# Interface variants of a minibinder against yeast Sm D2

The starting design was a 70-residue minibinder with three helices and a short strand. Its target was small nuclear ribonucleoprotein Sm D2 from Saccharomyces cerevisiae, a subunit of the spliceosomal Sm ring.

Target sequence: MSSQIIDRPKHELSRAELEELEEFEFKHGPMSLINDAMVTRTPVIISLRNNHKIIARVKAFDRHCNMVLENVKELWTEKKGKNVINRERFISKLFLRGDSVIVVLKTPVE

Starting design: SPVKEAANYLLREVDELEVKAEASNHPDKEDFKDGLKQIRRILLDIKKYGNDDDEVSIPNLAYIRRQLNQ

A model of the two together, with the target as the first chain:
């Protein structure tokens, strides 16, 4: 699919371009990335509504983006005066509600 | 850059959904507007600092789109 189609507003696209965009969205929809990560055992980075990030392996998920996660590393920052302090904790297994998920990132494996 | 291309696409979706949310009578429209603002901030960070080869997904954006198209 042409990258120019991705960059343009939908109302400027022809019917053929909209069909191409719909195929792109199907292949790159939120569930496909999470499924690929689960199948390939590739860690994901999830940005949460509370401004925390987690790095984890996806064990299971559903259509509402609820997830069972393993080997969870939770990351956040705290301000103490002028200082920013990086915090982290480990959680061996976590059920994550889908409504707390903002962004999922996956780094491709070679 | 694949991640920048994805972020640009998703930022345009955010722009379109902000317009729909403003015009909407949905009872949760203010929550949707707040979520879209947070999504925009994260996408801009990804464009600026993200690994070029990362793949990105925003499940809440798809949910918001479905709600606003009802």
């Amino acid at each position: 699919m042409s990258s120019q189609i991705i960059d343009r507003p939908k109302h400027e696209l022809s019917r053929a371009e909209l069909e191409e965009l719909e195929e792109f969205e199907f292949k790159h929809g939120p569930m496909s990335l999470i499924n690929d990560a689960m199948v390939t055992r590739t860690p994901v980075i999830i940005s949460l509504r509370n401004n925390h990030k987690i790095i984890a392996r996806v064990k299971a998920f559903d259509r509402h983006c609820n997830m069972v996660l393993e080997n969870v590393k939770e990351l956040w920052t705290e301000k103490k005066g002028k200082n920013v302090i990086n915090r982290e904790r480990f959680i061996s297994k976590l059920f994550l509600r889908g409504d707390s998920v903002i962004v999922v990132l996956k780094t491709p494996v070679e | 850059s694949p991640v920048k291309e994805a972020a640009n696409y998703l930022l345009r979706e955010v722009d379109e959904l902000e317009v729909k949310a403003e015009a909407s009578n949905h009872p949760d429209k203010e929550d949707f507007k707040d979520g879209l603002k947070q999504i925009r901030r994260i996408l801009l960070d990804i464009k600026k600092y993200g690994n070029d080869d990362d793949e990105v997904s925003i499940p809440n954006l798809a949910y918001i789109r479905r709600q606003l198209n009802q």

The binder's strand paired with a target strand through backbone hydrogen bonds, from E55 to target K106 and from S57 to target V104. On helix 2, I42 and I46 lay against target I102, V103 and L105, while Q38 and R41 hydrogen-bonded to target N51. P59, on helix 3, rested on target P30, C65 and V101.

Every structure here, and every gain, loss or lack of effect, was estimated by computation rather than measured. Each mutant was made from the running best and compared with it. Residues belong to the binder unless marked as the target's.

## Around the paired strands

The first swap, N60E, replaced a helix 3 asparagine that only grazed target R49, V101 and I102. It was predicted to be tolerated, without benefit, and was not kept. E60 formed a salt bridge with target R49, but Q38 and I46 lost packing contacts, which may have cancelled any gain.

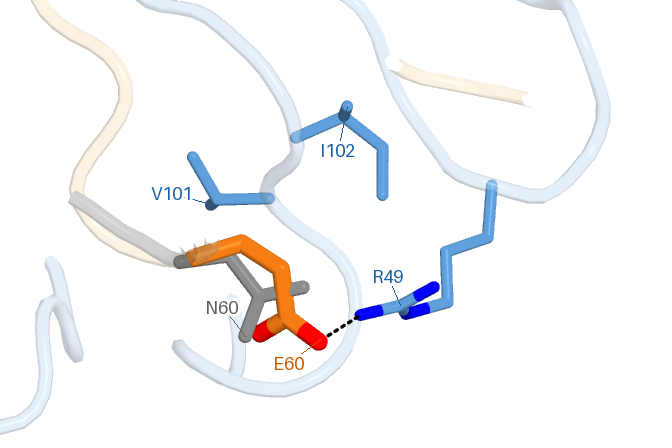
N60E near target R49, V101 and I102, with the old binder laid onto the new pose, the old side chain gray, the new one orange and target residues blue. The close-ups each come from a single predicted structure, whose polar contacts are dashed; the text counts only contacts that most of the models share.

D54A removed a loop carboxylate that hydrogen-bonded to target T107. The mutant ranked far worse. It could not be placed reliably on the target, so the cause was uncertain, though the aspartate may have steadied the approach to the strand in this design.

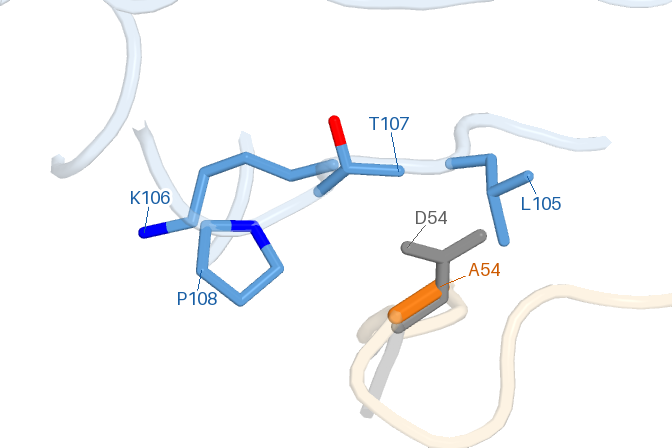
D54A beside target L105, K106, T107 and P108, with the binders overlaid.

## Helix 1

E16I put a branched hydrophobic residue in place of a glutamate with no lasting target contact. The swap was expected to hurt. No dependable pose emerged, and the contacts did not explain the loss.

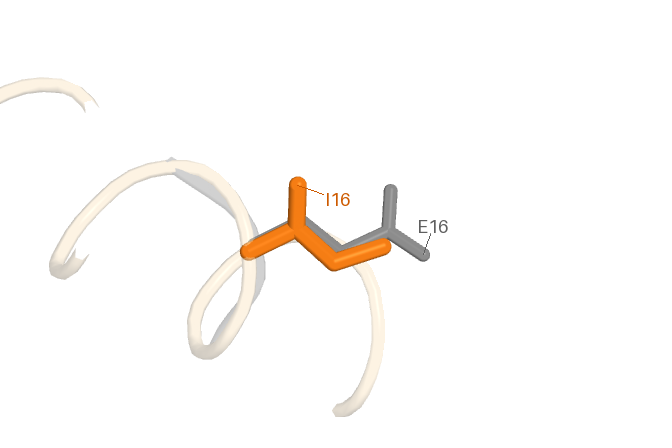
E16I with the binders overlaid and no target residue near enough to draw.

E5Q/R12W changed two more helix 1 residues that lacked steady partners on the target. This pair probably ranked worse and was dropped. Q5 touched target D7, while W12 lay along target P9, K10 and H11 and hydrogen-bonded to that histidine. D53 lost touch with target P108. The added contacts with the target's N-terminal segment apparently counted for little.

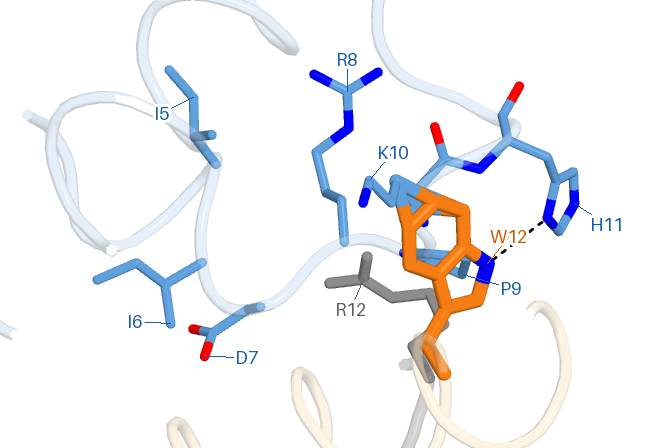
R12W with target residues I5 through H11.

## The strand and helix 2

V56Y enlarged a strand valine that sat against target L105. It was predicted to destabilize the complex. The binder's placement became uncertain, perhaps because an aromatic ring fitted this site less well than a compact, strand-favoring valine.

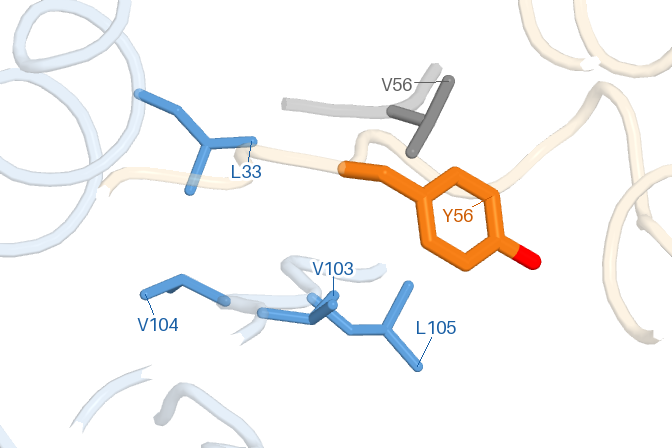
V56Y among target L33, V103, V104 and L105, with the binders overlaid.

Q38M/D54N altered two polar contacts. Q38 had hydrogen-bonded to target N51 and the backbone of target R49 while leaning on target I102, and D54 had bonded to target T107. The combination was predicted to be severely damaging. With no trustworthy pose, the harm could not be assigned to either swap.

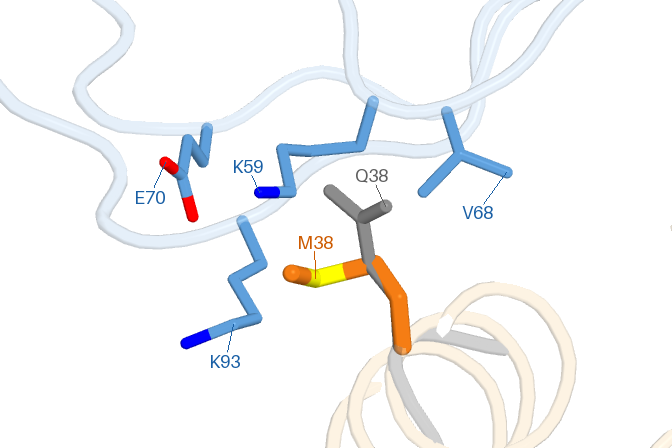
Q38M with target K59, V68, E70 and K93, the old binder laid onto the new pose.

Q38L gave the same glutamine's place to a side chain unable to make those hydrogen bonds. The ranking hardly moved, and the starting design remained the running best. L38 still touched target I102, suggesting that nonpolar packing could stand in for the polar contacts.

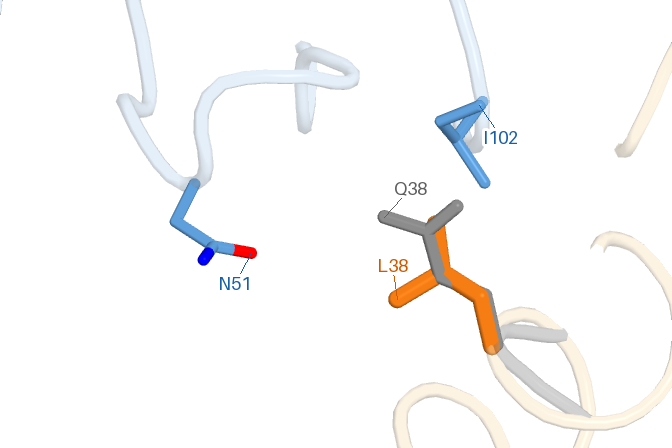
Q38L next to target N51 and I102, with the binders overlaid.

## The loops flanking the strand

I58S placed a small polar residue just after the strand, where isoleucine had rested on target V103. It ranked far better and became the running best. S58 hydrogen-bonded to the backbone of target I102, and N60 settled against the same residue. D31 gained a salt bridge with target R49, and Q38 a bond to the backbone of target L48. The serine plausibly satisfied an exposed backbone group on the target strand while letting its neighbors draw closer.

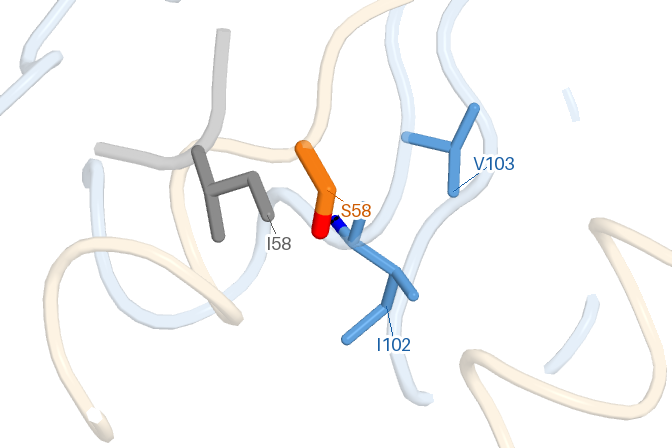
I58S alongside target I102 and V103.

In the loop before the strand, N51P replaced a binder asparagine that had no regular target contact. Its predicted effect was neutral, so it was set aside. P51 also stayed clear of the target, and changes elsewhere seemed to balance: D53 reached target P108, for example, while D31 lost its salt bridge.

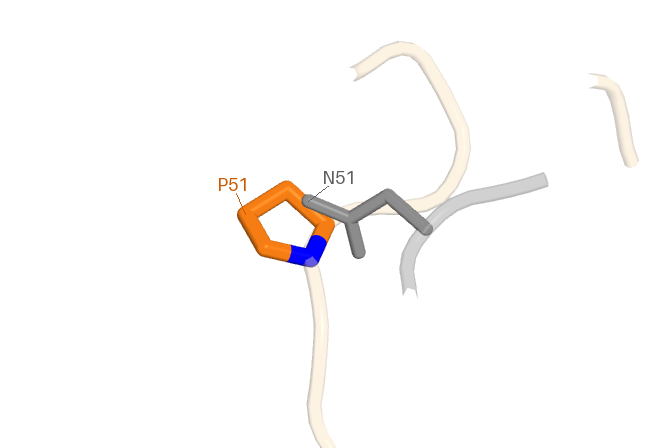
N51P, with no target residue within drawing distance.

S58Q lengthened the polar side chain that bonded to the backbone of target I102. This swap was expected to reduce affinity sharply. No reliable complex was modelled; glutamine can form hydrogen bonds too, but was probably too long for the site.

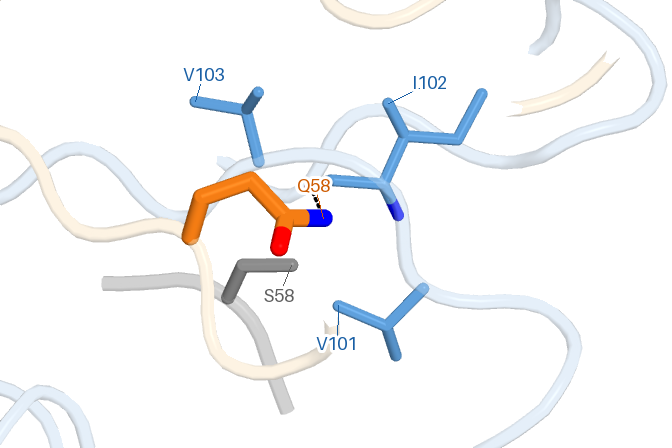
S58Q with target V101, I102 and V103.

I46Y/S58L exchanged that serine for leucine and enlarged the helix 2 isoleucine lying on target L105. The mutant ranked far worse, and its pose was unresolved. Losing the serine would fit the other results at position 58, although the tyrosine could also have contributed.

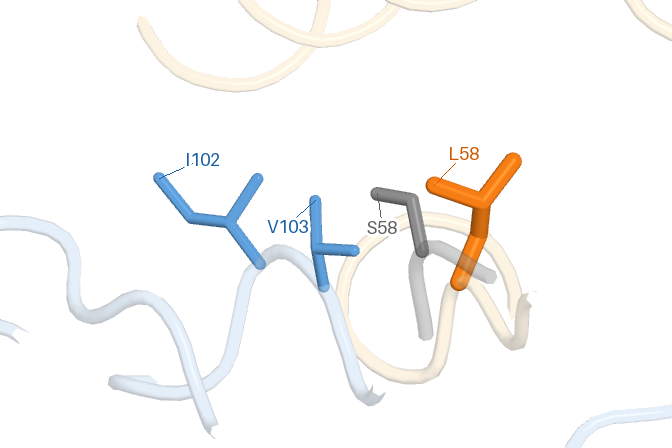
S58L beside target I102 and V103.

G50A/D54A put two alanines in the loop before the strand, where G50 had no steady contact and D54 bonded to target T107. Together they were predicted to be advantageous, and both joined I58S in the running best. Each alanine packed against target L105, and D53 touched target P108, so a small hydrophobic patch may have replaced the polar link. D54A alone had ranked far worse in the starting design; the difference could have come from G50A, from S58 or from both.

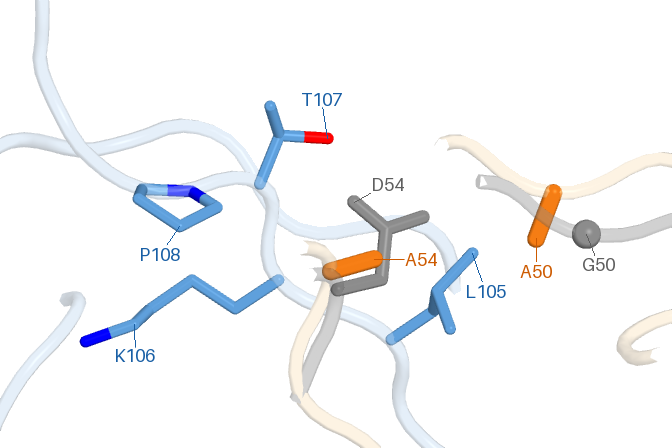
G50A/D54A with target L105, K106, T107 and P108.

N51P was then tried in the alanine-bearing loop, where the asparagine still lacked a steady partner. This time it was expected to help slightly, and it was carried forward. P51 now touched target T107. The neighboring alanines may have positioned the loop so that the rigid ring could reach the target.

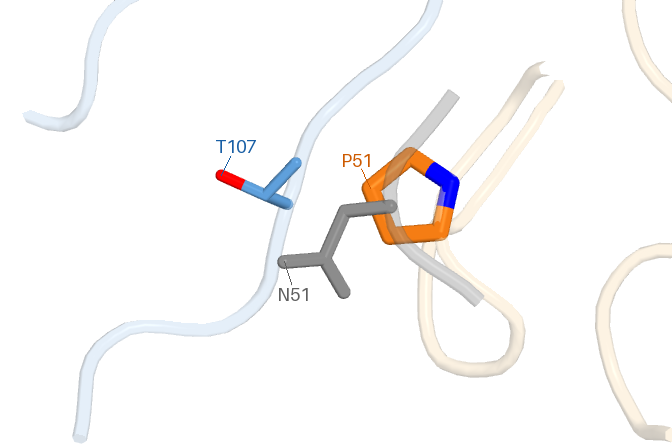
N51P next to target T107.

## Side chains along the strand

S57Y/R66Y introduced two tyrosines. S57 had touched target P30 and paired with the backbone of target V104, while R66 on helix 3 sat near the like charge of target K10. The pair was predicted to stabilize the complex slightly and became the running best. Y57 kept the serine's contacts and added target M31, whereas Y66 made no lasting contact. Wider hydrophobic coverage, relief of charge repulsion or both could have been responsible.

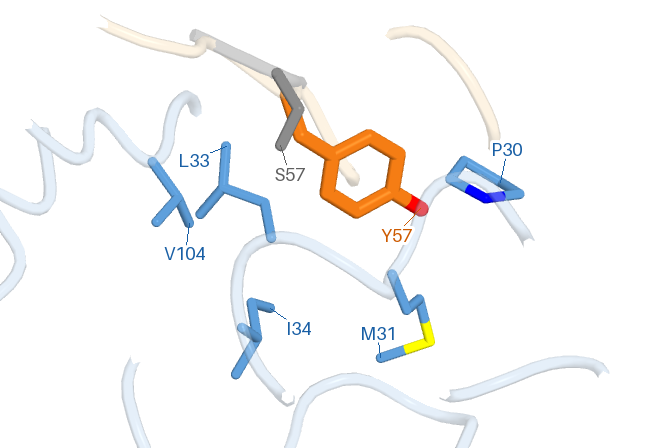
S57Y among target P30, M31, L33, I34 and V104.

R41Y/V56Y replaced two residues that by then only brushed the target: R41 near target N51, and V56 near target L33 and V103 through L105. The mutant ranked worse and was discarded. Y56 reached target L105, but Y41 found no steady partner, Q38 lost contacts with target L48 and I102, and A54 left target T107. As with V56Y alone, the ring may have disturbed the fit, though R41Y was never tested separately.

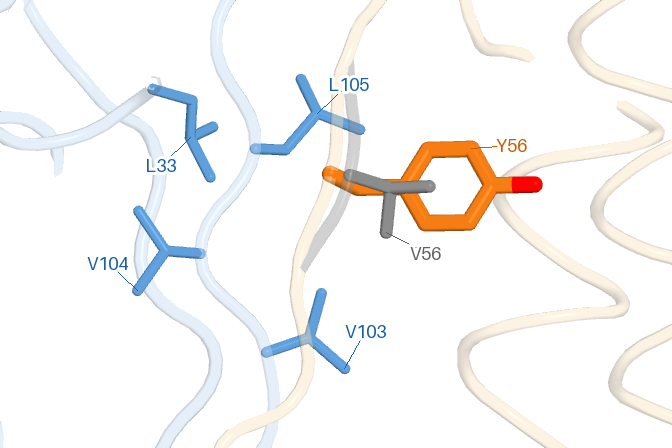
V56Y with target L33, V103, V104 and L105.

E55L replaced a strand glutamate that touched target L33 and held target K106 by both a salt bridge and a backbone hydrogen bond. The swap was predicted to be tolerated, leaving the running best unchanged. L55 kept the backbone bond and packed against target L33 and P108, which perhaps offset the lost salt bridge.

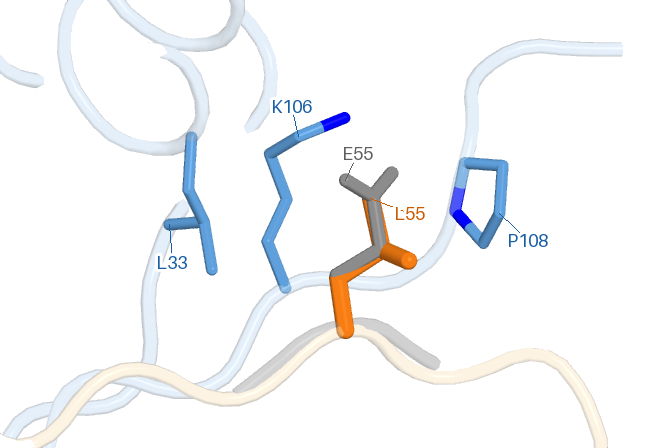
E55L near target L33, K106 and P108.

## The whole interface

The best design overall carried G50A/N51P/D54A/S57Y/I58S/R66Y. It ranked far better than the start, and its interface was predicted with confidence.

Final design: SPVKEAANYLLREVDELEVKAEASNHPDKEDFKDGLKQIRRILLDIKKYAPDDAEVYSPNLAYIRYQLNQ

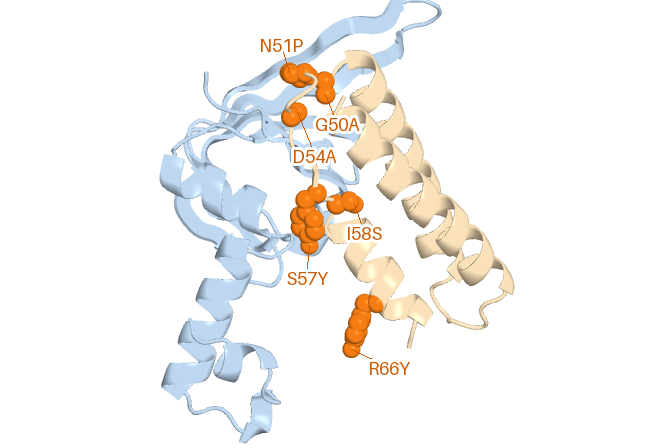
The final complex, with the target pale blue, the binder pale orange and side chains that differ from the start as orange spheres.

The predictions favored a binder whose positions 55 and 57 paired, backbone to backbone, with target K106 and V104. The clearest side-chain preference was serine at 58, small enough to bond to the backbone of target I102. Nonpolar contacts surrounded this pairing: I42 on target S47, I102 and V103, I46 on target L105, and P59 on target C65, V101 and V104.

With S58 present, the predictions preferred alanines at 50 and 54 together against target L105. They slightly favored adding proline at 51 against target T107, and tyrosine at 57 over target P30 and M31 in combination with R66Y. Position 38 accepted glutamine or leucine, and position 55 glutamate or leucine. The changes to avoid were larger side chains at 58, tyrosine at 56, D54A alone in the starting design, Q38M/D54N, E16I and probably E5Q/R12W.